Side-chain replacements in a nanobody directed at Neisseria LgtD

The target was LgtD from Neisseria, represented by a sequence that may cover only one domain: MQPLVSVLICAYNVEKYFAQSLSAVVGQTWRNLDILIVDDGSTDGTPAIARRFQEQDGRIRIISNPRNLGFIASLNIGLDELAKSGGGGGIYCAHRCRRYCLPRLD

The starting design was a nanobody (VHH) with the sequence: QWQLVESGGGLVQAGGSLRLSCTASGFTFSANYMGWYRQTAGNEREWVAFITVKGSPIYADSVKGRFTISRDNAKNTVYLQMNSLKPEDTAVYYCATQSTRRPPEMSWGQGTPVTVSS

Residues are numbered sequentially along each chain, not by an antibody convention. Every structure was predicted and every outcome rested on a computed assessment of the interface, with nothing measured in the laboratory.

The starting design met the target with all three of its binding loops. In CDR1, Tyr33 lay against target Ile63, and the backbone of Ser30 formed a hydrogen bond to target Lys84. In CDR2, Thr52, Val53, Lys54 and Ser56 gathered around Asp80 on a target helix, while Phe50 and Ile58 covered target Ile77. Framework Trp47 rested on a target loop at Pro66, Arg67 and Leu69. In CDR3, Gln98, Thr100 and Arg101 followed the target strand from Arg61 to Ser64, and Pro104 touched Arg51 on another target helix. Each replacement was made in the best design so far, called the working design, and judged against it.

1. Against the starting design, A31I in CDR1 was predicted to leave the nanobody a poorer binder. Ala31 had only grazed target Glu81 and Lys84, and with isoleucine the binder could not be placed with confidence. A branched hydrocarbon may have been ill suited to this charged edge, although no reliable new contacts were available to show it. Alanine was retained.

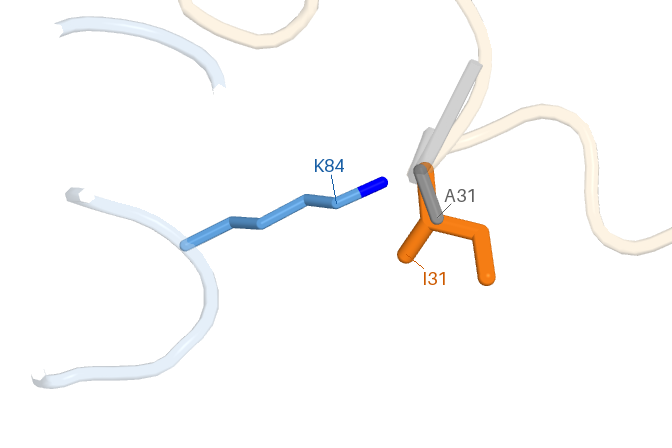
The A31I replacement is shown near target Lys84, with the old side chain in gray, the new one in orange and the target in blue. These views use one predicted model apiece and draw its polar contacts as dashes; the description keeps to bonds found in a majority of the models.

2. What Y33R in CDR1 produced was tighter predicted binding. Tyr33 had rested on target Ile63, whereas arginine formed a hydrogen bond to the backbone of target Ser64. Binder Phe50 gained contact with target Pro66 and Leu69, and binder Gln98 added a hydrogen bond to target Ser64. In exchange, binder Ser30 and Thr52 parted from target Lys84 and Ile77, respectively. A long, flexible, positively charged side chain apparently suited this site better than an aromatic ring. The Y33R variant became the working design.

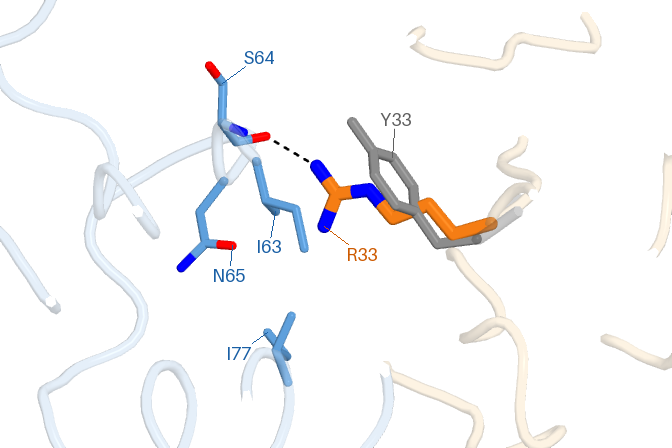
The Y33R replacement is shown with target Ile63, Ser64, Asn65 and Ile77.

3. Following R33K, the modelled complex was about equally stable. Lysine only brushed target Ile63 and Ser64, giving up arginine's bond to the backbone, and binder Gln98 lost its added bond to target Ser64. That these losses cost so little suggested that length and positive charge, which lysine shares, mattered more than either hydrogen bond. The working design kept arginine.

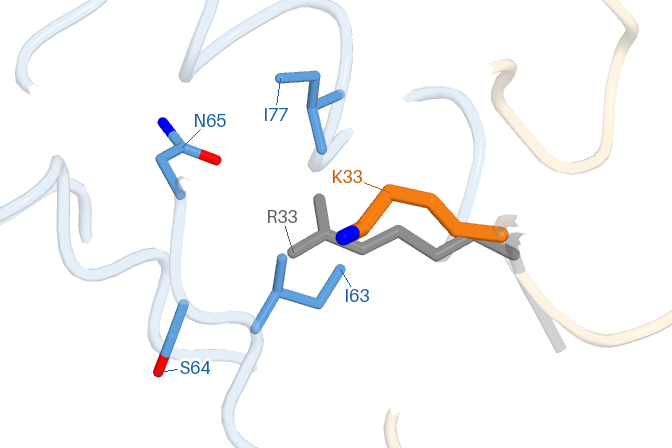
The R33K replacement is shown with target Ile63, Ser64, Asn65 and Ile77.

4. The design carrying V53I in CDR2 roughly matched the working design in predicted binding. Valine had leaned on target Lys84, while isoleucine leaned on target Asp80, one helical turn away. Binder Lys54 gained a salt bridge to that aspartate and binder Thr100 met target Ile63, but binder Ile58 left target Ile77 and binder Gln98 lost a bond to target Ser64. The extra carbon seemed to redistribute contacts without net benefit, and valine stayed.

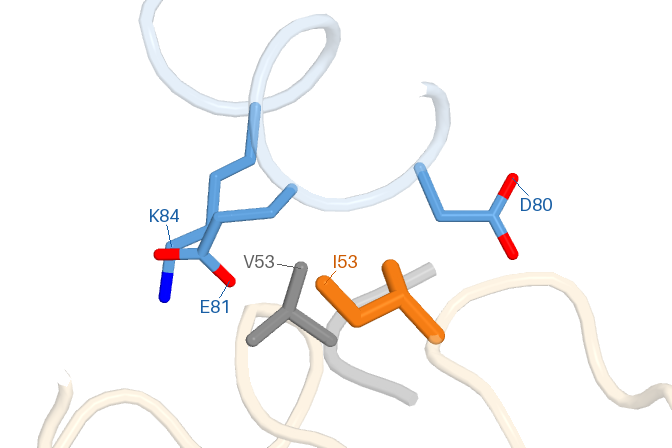
The V53I replacement is shown beside target Asp80, Glu81 and Lys84.

5. When it came to P104I in CDR3, computed binding got better. Proline had touched target Arg51 and Ile62. Isoleucine kept both contacts, reached target Gln54 and made a hydrogen bond through its backbone to target Arg51, although binder Gln98 lost both its bonds to target Ser64. The gain plausibly came from a freer backbone and a larger nonpolar surface, suited to target Ile62 and the hydrocarbon stem of target Arg51. P104I joined Y33R in the working design.

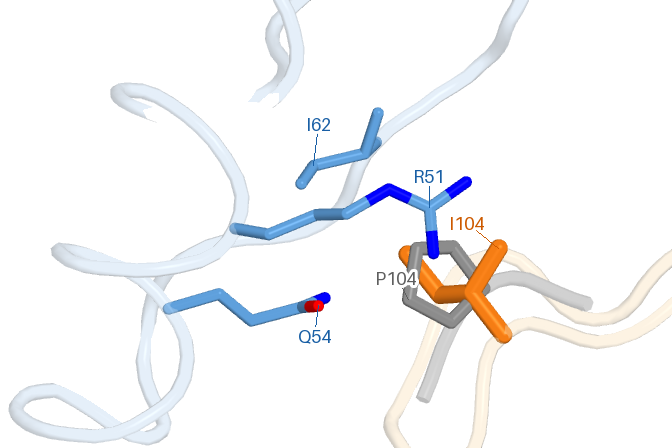
The P104I replacement is shown among target Arg51, Gln54 and Ile62.

6. Given I104E, binding was expected to diminish. Of isoleucine's three partners, glutamate touched only target Arg51, and it formed no salt bridge despite the opposite charge. Binder Pro103 picked up target Ile62, but binder Arg102 withdrew from target Gln54 and Glu55. The site appeared to reward nonpolar contact, and a nearby arginine was not enough to make an acid welcome. Isoleucine was retained.

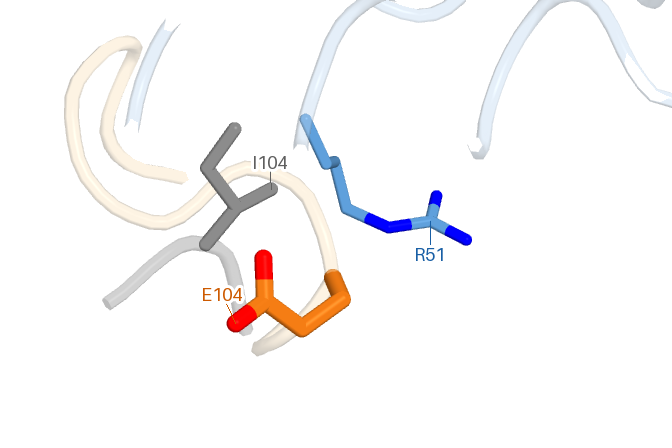
The I104E replacement is shown with target Arg51, the old binder being laid onto the new pose.

7. Against the working design, T100Y in CDR3 was predicted to leave the nanobody a far poorer binder. Thr100 had fitted against target Arg61 and Ile62, with its backbone hydrogen-bonded to target Gln54 and to the backbone of target Ile62. The tyrosine design had no dependable placement. Pairing between backbones requires a close approach, which probably left too little room for an aromatic ring. Threonine stayed.

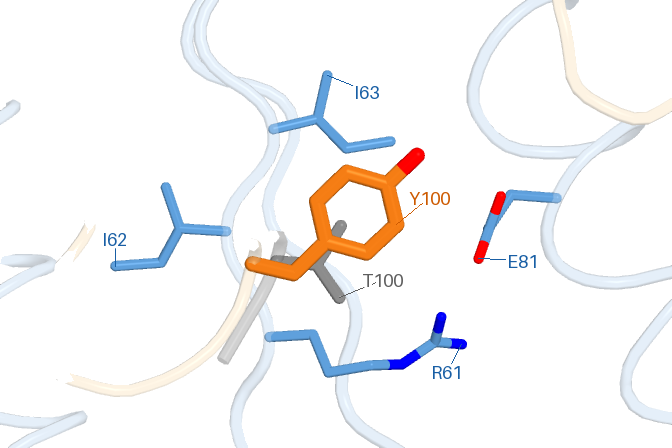
The T100Y replacement is shown with target Arg61, Ile62, Ile63 and Glu81.

8. What R33T produced was much weaker predicted binding. In the working design, Arg33 by now formed hydrogen bonds to both target Asn65 and the backbone of target Ser64. With threonine, the position of the binder became uncertain. Threonine is polar, but it lacks the reach and charge common to arginine and lysine, and either deficit could have been responsible. Arginine was kept.

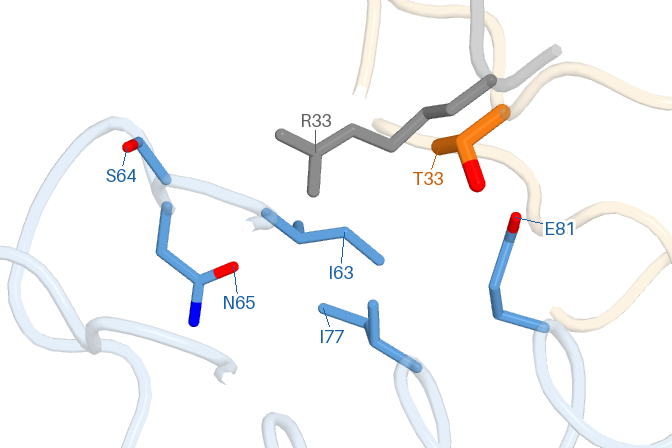
The R33T replacement is shown with target Ile63, Ser64, Asn65, Ile77 and Glu81.

9. Following S56M in CDR2, the modelled complex was more stable. Ser56, though bonded to target Asp80 at the start, had no consistent partner in the working design. Methionine lay across target Asn76 and Ile77, and the backbone of binder Val53 gained a hydrogen bond to target Asp80. The longer, pliable side chain presumably extended the nonpolar cover over this helix. S56M was carried forward with Y33R and P104I.

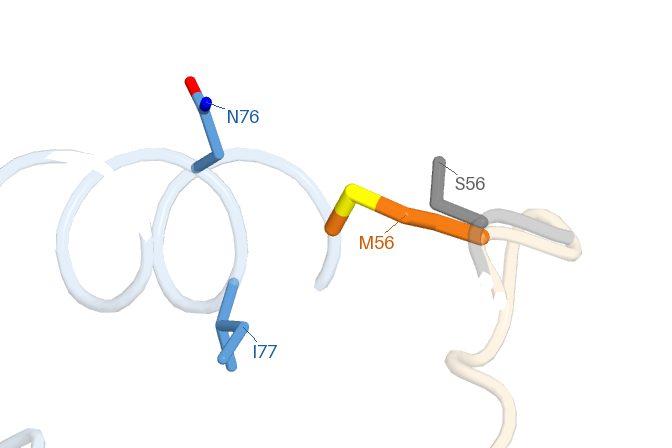
The S56M replacement is shown beside target Asn76 and Ile77.

10. The design carrying R101L in CDR3 fell far short of the working design in predicted binding. Arg101 had lain against target Arg61, despite their like charges, and donated a hydrogen bond to the backbone of target Gly58. Leucine scarcely reached target Gln54 and Arg61. Binder Arg102 also left target Gln54, and the backbones of binder Ala31 and Val53 lost their bonds to target Lys84 and Asp80. Any relief from repulsion seemed far outweighed by the lost contacts, and arginine remained.

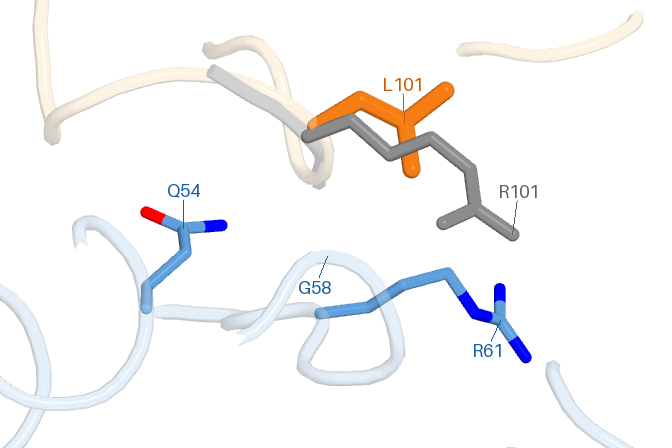
The R101L replacement is shown with target Gln54, Gly58 and Arg61.

11. When it came to R33A, computed binding got much worse. A methyl group could not reproduce arginine's hydrogen bonds to target Ser64 and Asn65, and no trustworthy arrangement of the complex emerged. Together with the threonine result, this suggested that short, neutral side chains served the position badly. The working design was unchanged.

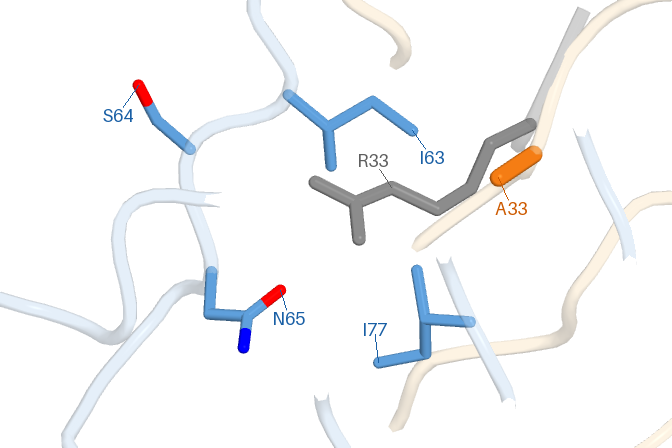
The R33A replacement is shown with target Ile63, Ser64, Asn65 and Ile77.

12. Given T100P, binding was expected to diminish sharply. Proline preserved a backbone hydrogen bond with target Ile62, but it lost the bond to target Gln54 and rested on target Ile63 instead of Arg61 and Ile62. Its ring restricts the backbone and removes the amide hydrogen, which may have spoiled the fit of the loop along the strand. Threonine was again retained.

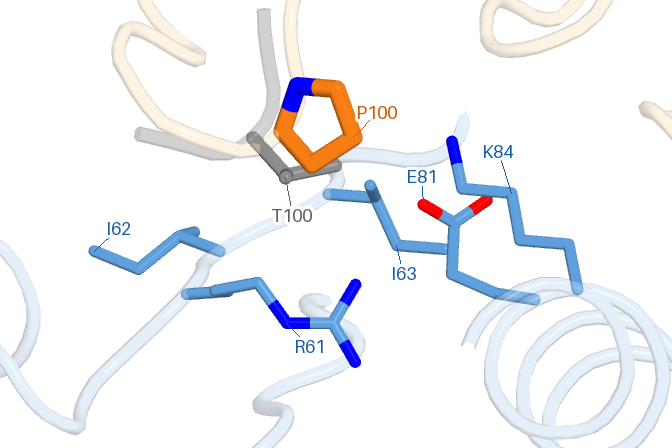
The T100P replacement is shown with target Arg61, Ile62, Ile63, Glu81 and Lys84.

13. Against the working design, R101K was predicted to leave the nanobody a far poorer binder. Lysine still lay against target Arg61, and its backbone bonded to target Gln54, but the bond to target Gly58 disappeared and binder Arg102 parted from target Gln54 and Glu55. In contrast to binder position 33, this site seemed to need arginine's flat guanidinium group, which offers several hydrogen-bond donors and can stack on another arginine. The replacement was not adopted.

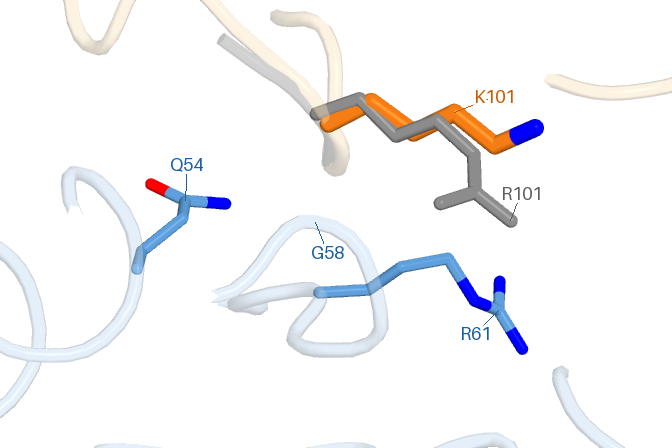
The R101K replacement is shown with target Gln54, Gly58 and Arg61.

14. What R101Q produced was much weaker predicted binding. Glutamine made only glancing contact with target Gln54 and Arg61, and binder Arg102 again lost target Gln54 and Glu55. Leucine, lysine and glutamine had all forfeited the bond to target Gly58 and disturbed the next binder residue, suggesting that Arg101 held this stretch of CDR3 in place. It stayed in the working design.

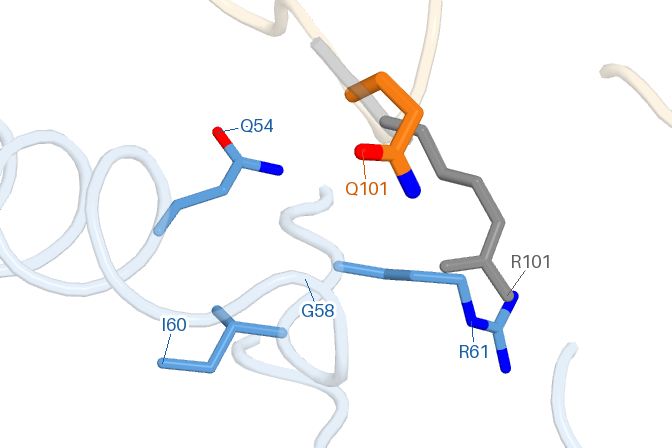
The R101Q replacement is shown with target Gln54, Gly58, Ile60 and Arg61.

15. Following Q98G in CDR3, the modelled complex was far less stable. Gln98 by this stage only skimmed target Ser64, yet the glycine design could not be reliably positioned. The contacts did not explain so large an effect. Glycine may have loosened the loop or removed support within the nanobody itself. Glutamine was kept.

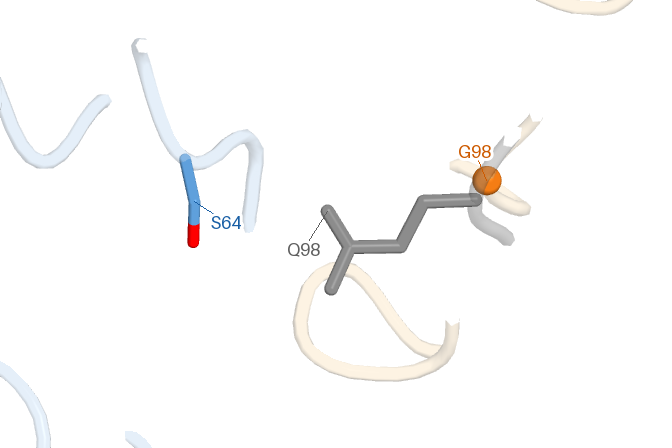
The Q98G replacement is shown with target Ser64, the variant being laid onto the earlier design's pose.

16. The design carrying V53H underperformed the working design in predicted binding. Valine had touched target Lys84 and bonded through its own backbone to target Asp80. Histidine kept the first contact and formed hydrogen bonds to both the backbone and the side chain of that aspartate, so the contacts offered no clear explanation. The new bonds perhaps failed to repay the cost of stripping water from a polar ring. Valine remained.

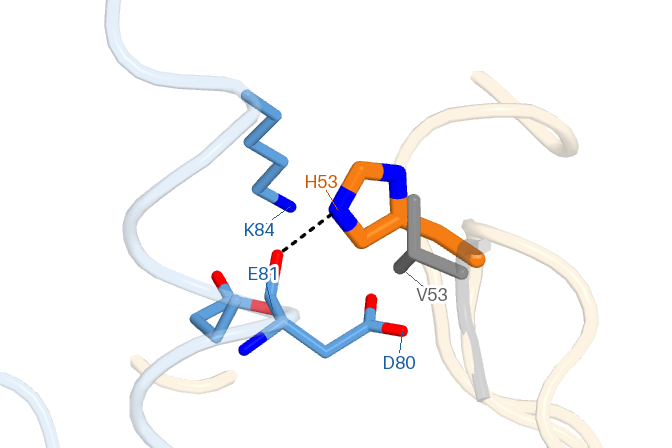
The V53H replacement is shown beside target Asp80, Glu81 and Lys84.

17. When it came to T52L in CDR2, computed binding got worse. Threonine had both touched and hydrogen-bonded to target Asp80. Leucine rested on target Ile77 and Asp80 without that bond. Binder Thr100 gained target Ile63, but binder Phe50 and Met56 both lost target Ile77, and Phe50 also lost target Leu69. Leucine appeared to sacrifice a useful hydroxyl while displacing neighbors that already covered the nonpolar patch. Threonine was retained.

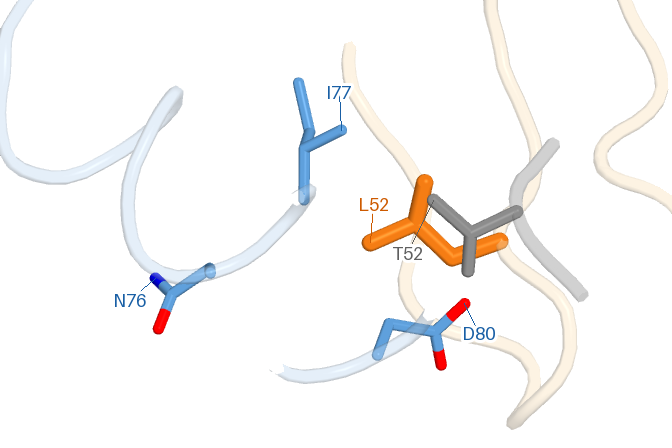
The T52L replacement is shown with target Asn76, Ile77 and Asp80.

The best design overall was design 9, which combined Y33R, P104I and S56M. It was predicted to bind far better than the start, and its interface was modelled with confidence.

Its sequence was: QWQLVESGGGLVQAGGSLRLSCTASGFTFSANRMGWYRQTAGNEREWVAFITVKGMPIYADSVKGRFTISRDNAKNTVYLQMNSLKPEDTAVYYCATQSTRRPIEMSWGQGTPVTVSS

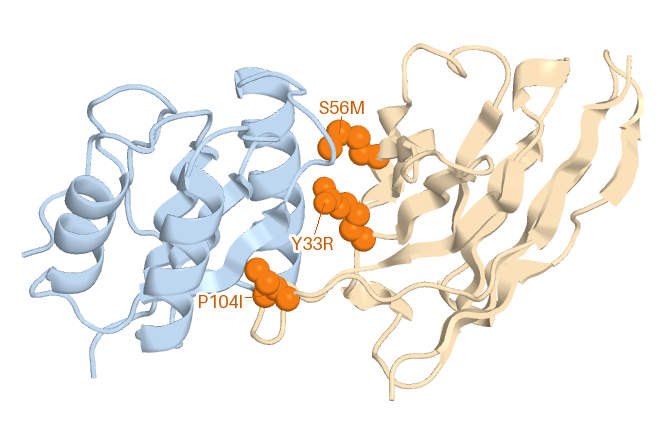
The whole final complex is shown with the target in pale blue, the binder in pale orange and the side chains that differ from the start as orange spheres.

Along the target strand from Arg61 to Ser64, the predictions favored a closely fitted CDR3. Binder Thr100 paired with the backbone of target Ile62, and binder Arg101 reached target Gly58 while lying against target Arg61. Glutamine was much preferred to glycine at binder position 98 despite making little contact. On either side, the binder did best with a long, positively charged side chain at position 33, either arginine or lysine, and with nonpolar isoleucine at position 104.

Around the target helix bearing Ile77 and Asp80, the predictions favored nonpolar cover for the former, from binder Phe50, Met56 and Ile58, and hydrogen bonds for the latter, from binder Thr52 and the CDR2 backbone. Valine or isoleucine suited binder position 53. Framework Trp47 and a salt bridge from binder Asp61 to target Arg67 extended the interface onto the target loop, although neither position was varied. The choices to avoid in the binder, by these predictions, were isoleucine at 31, short neutral residues at 33, leucine at 52, histidine at 53, glycine at 98, tyrosine or proline at 100, an acid at 104, and even so conservative a replacement as lysine at 101.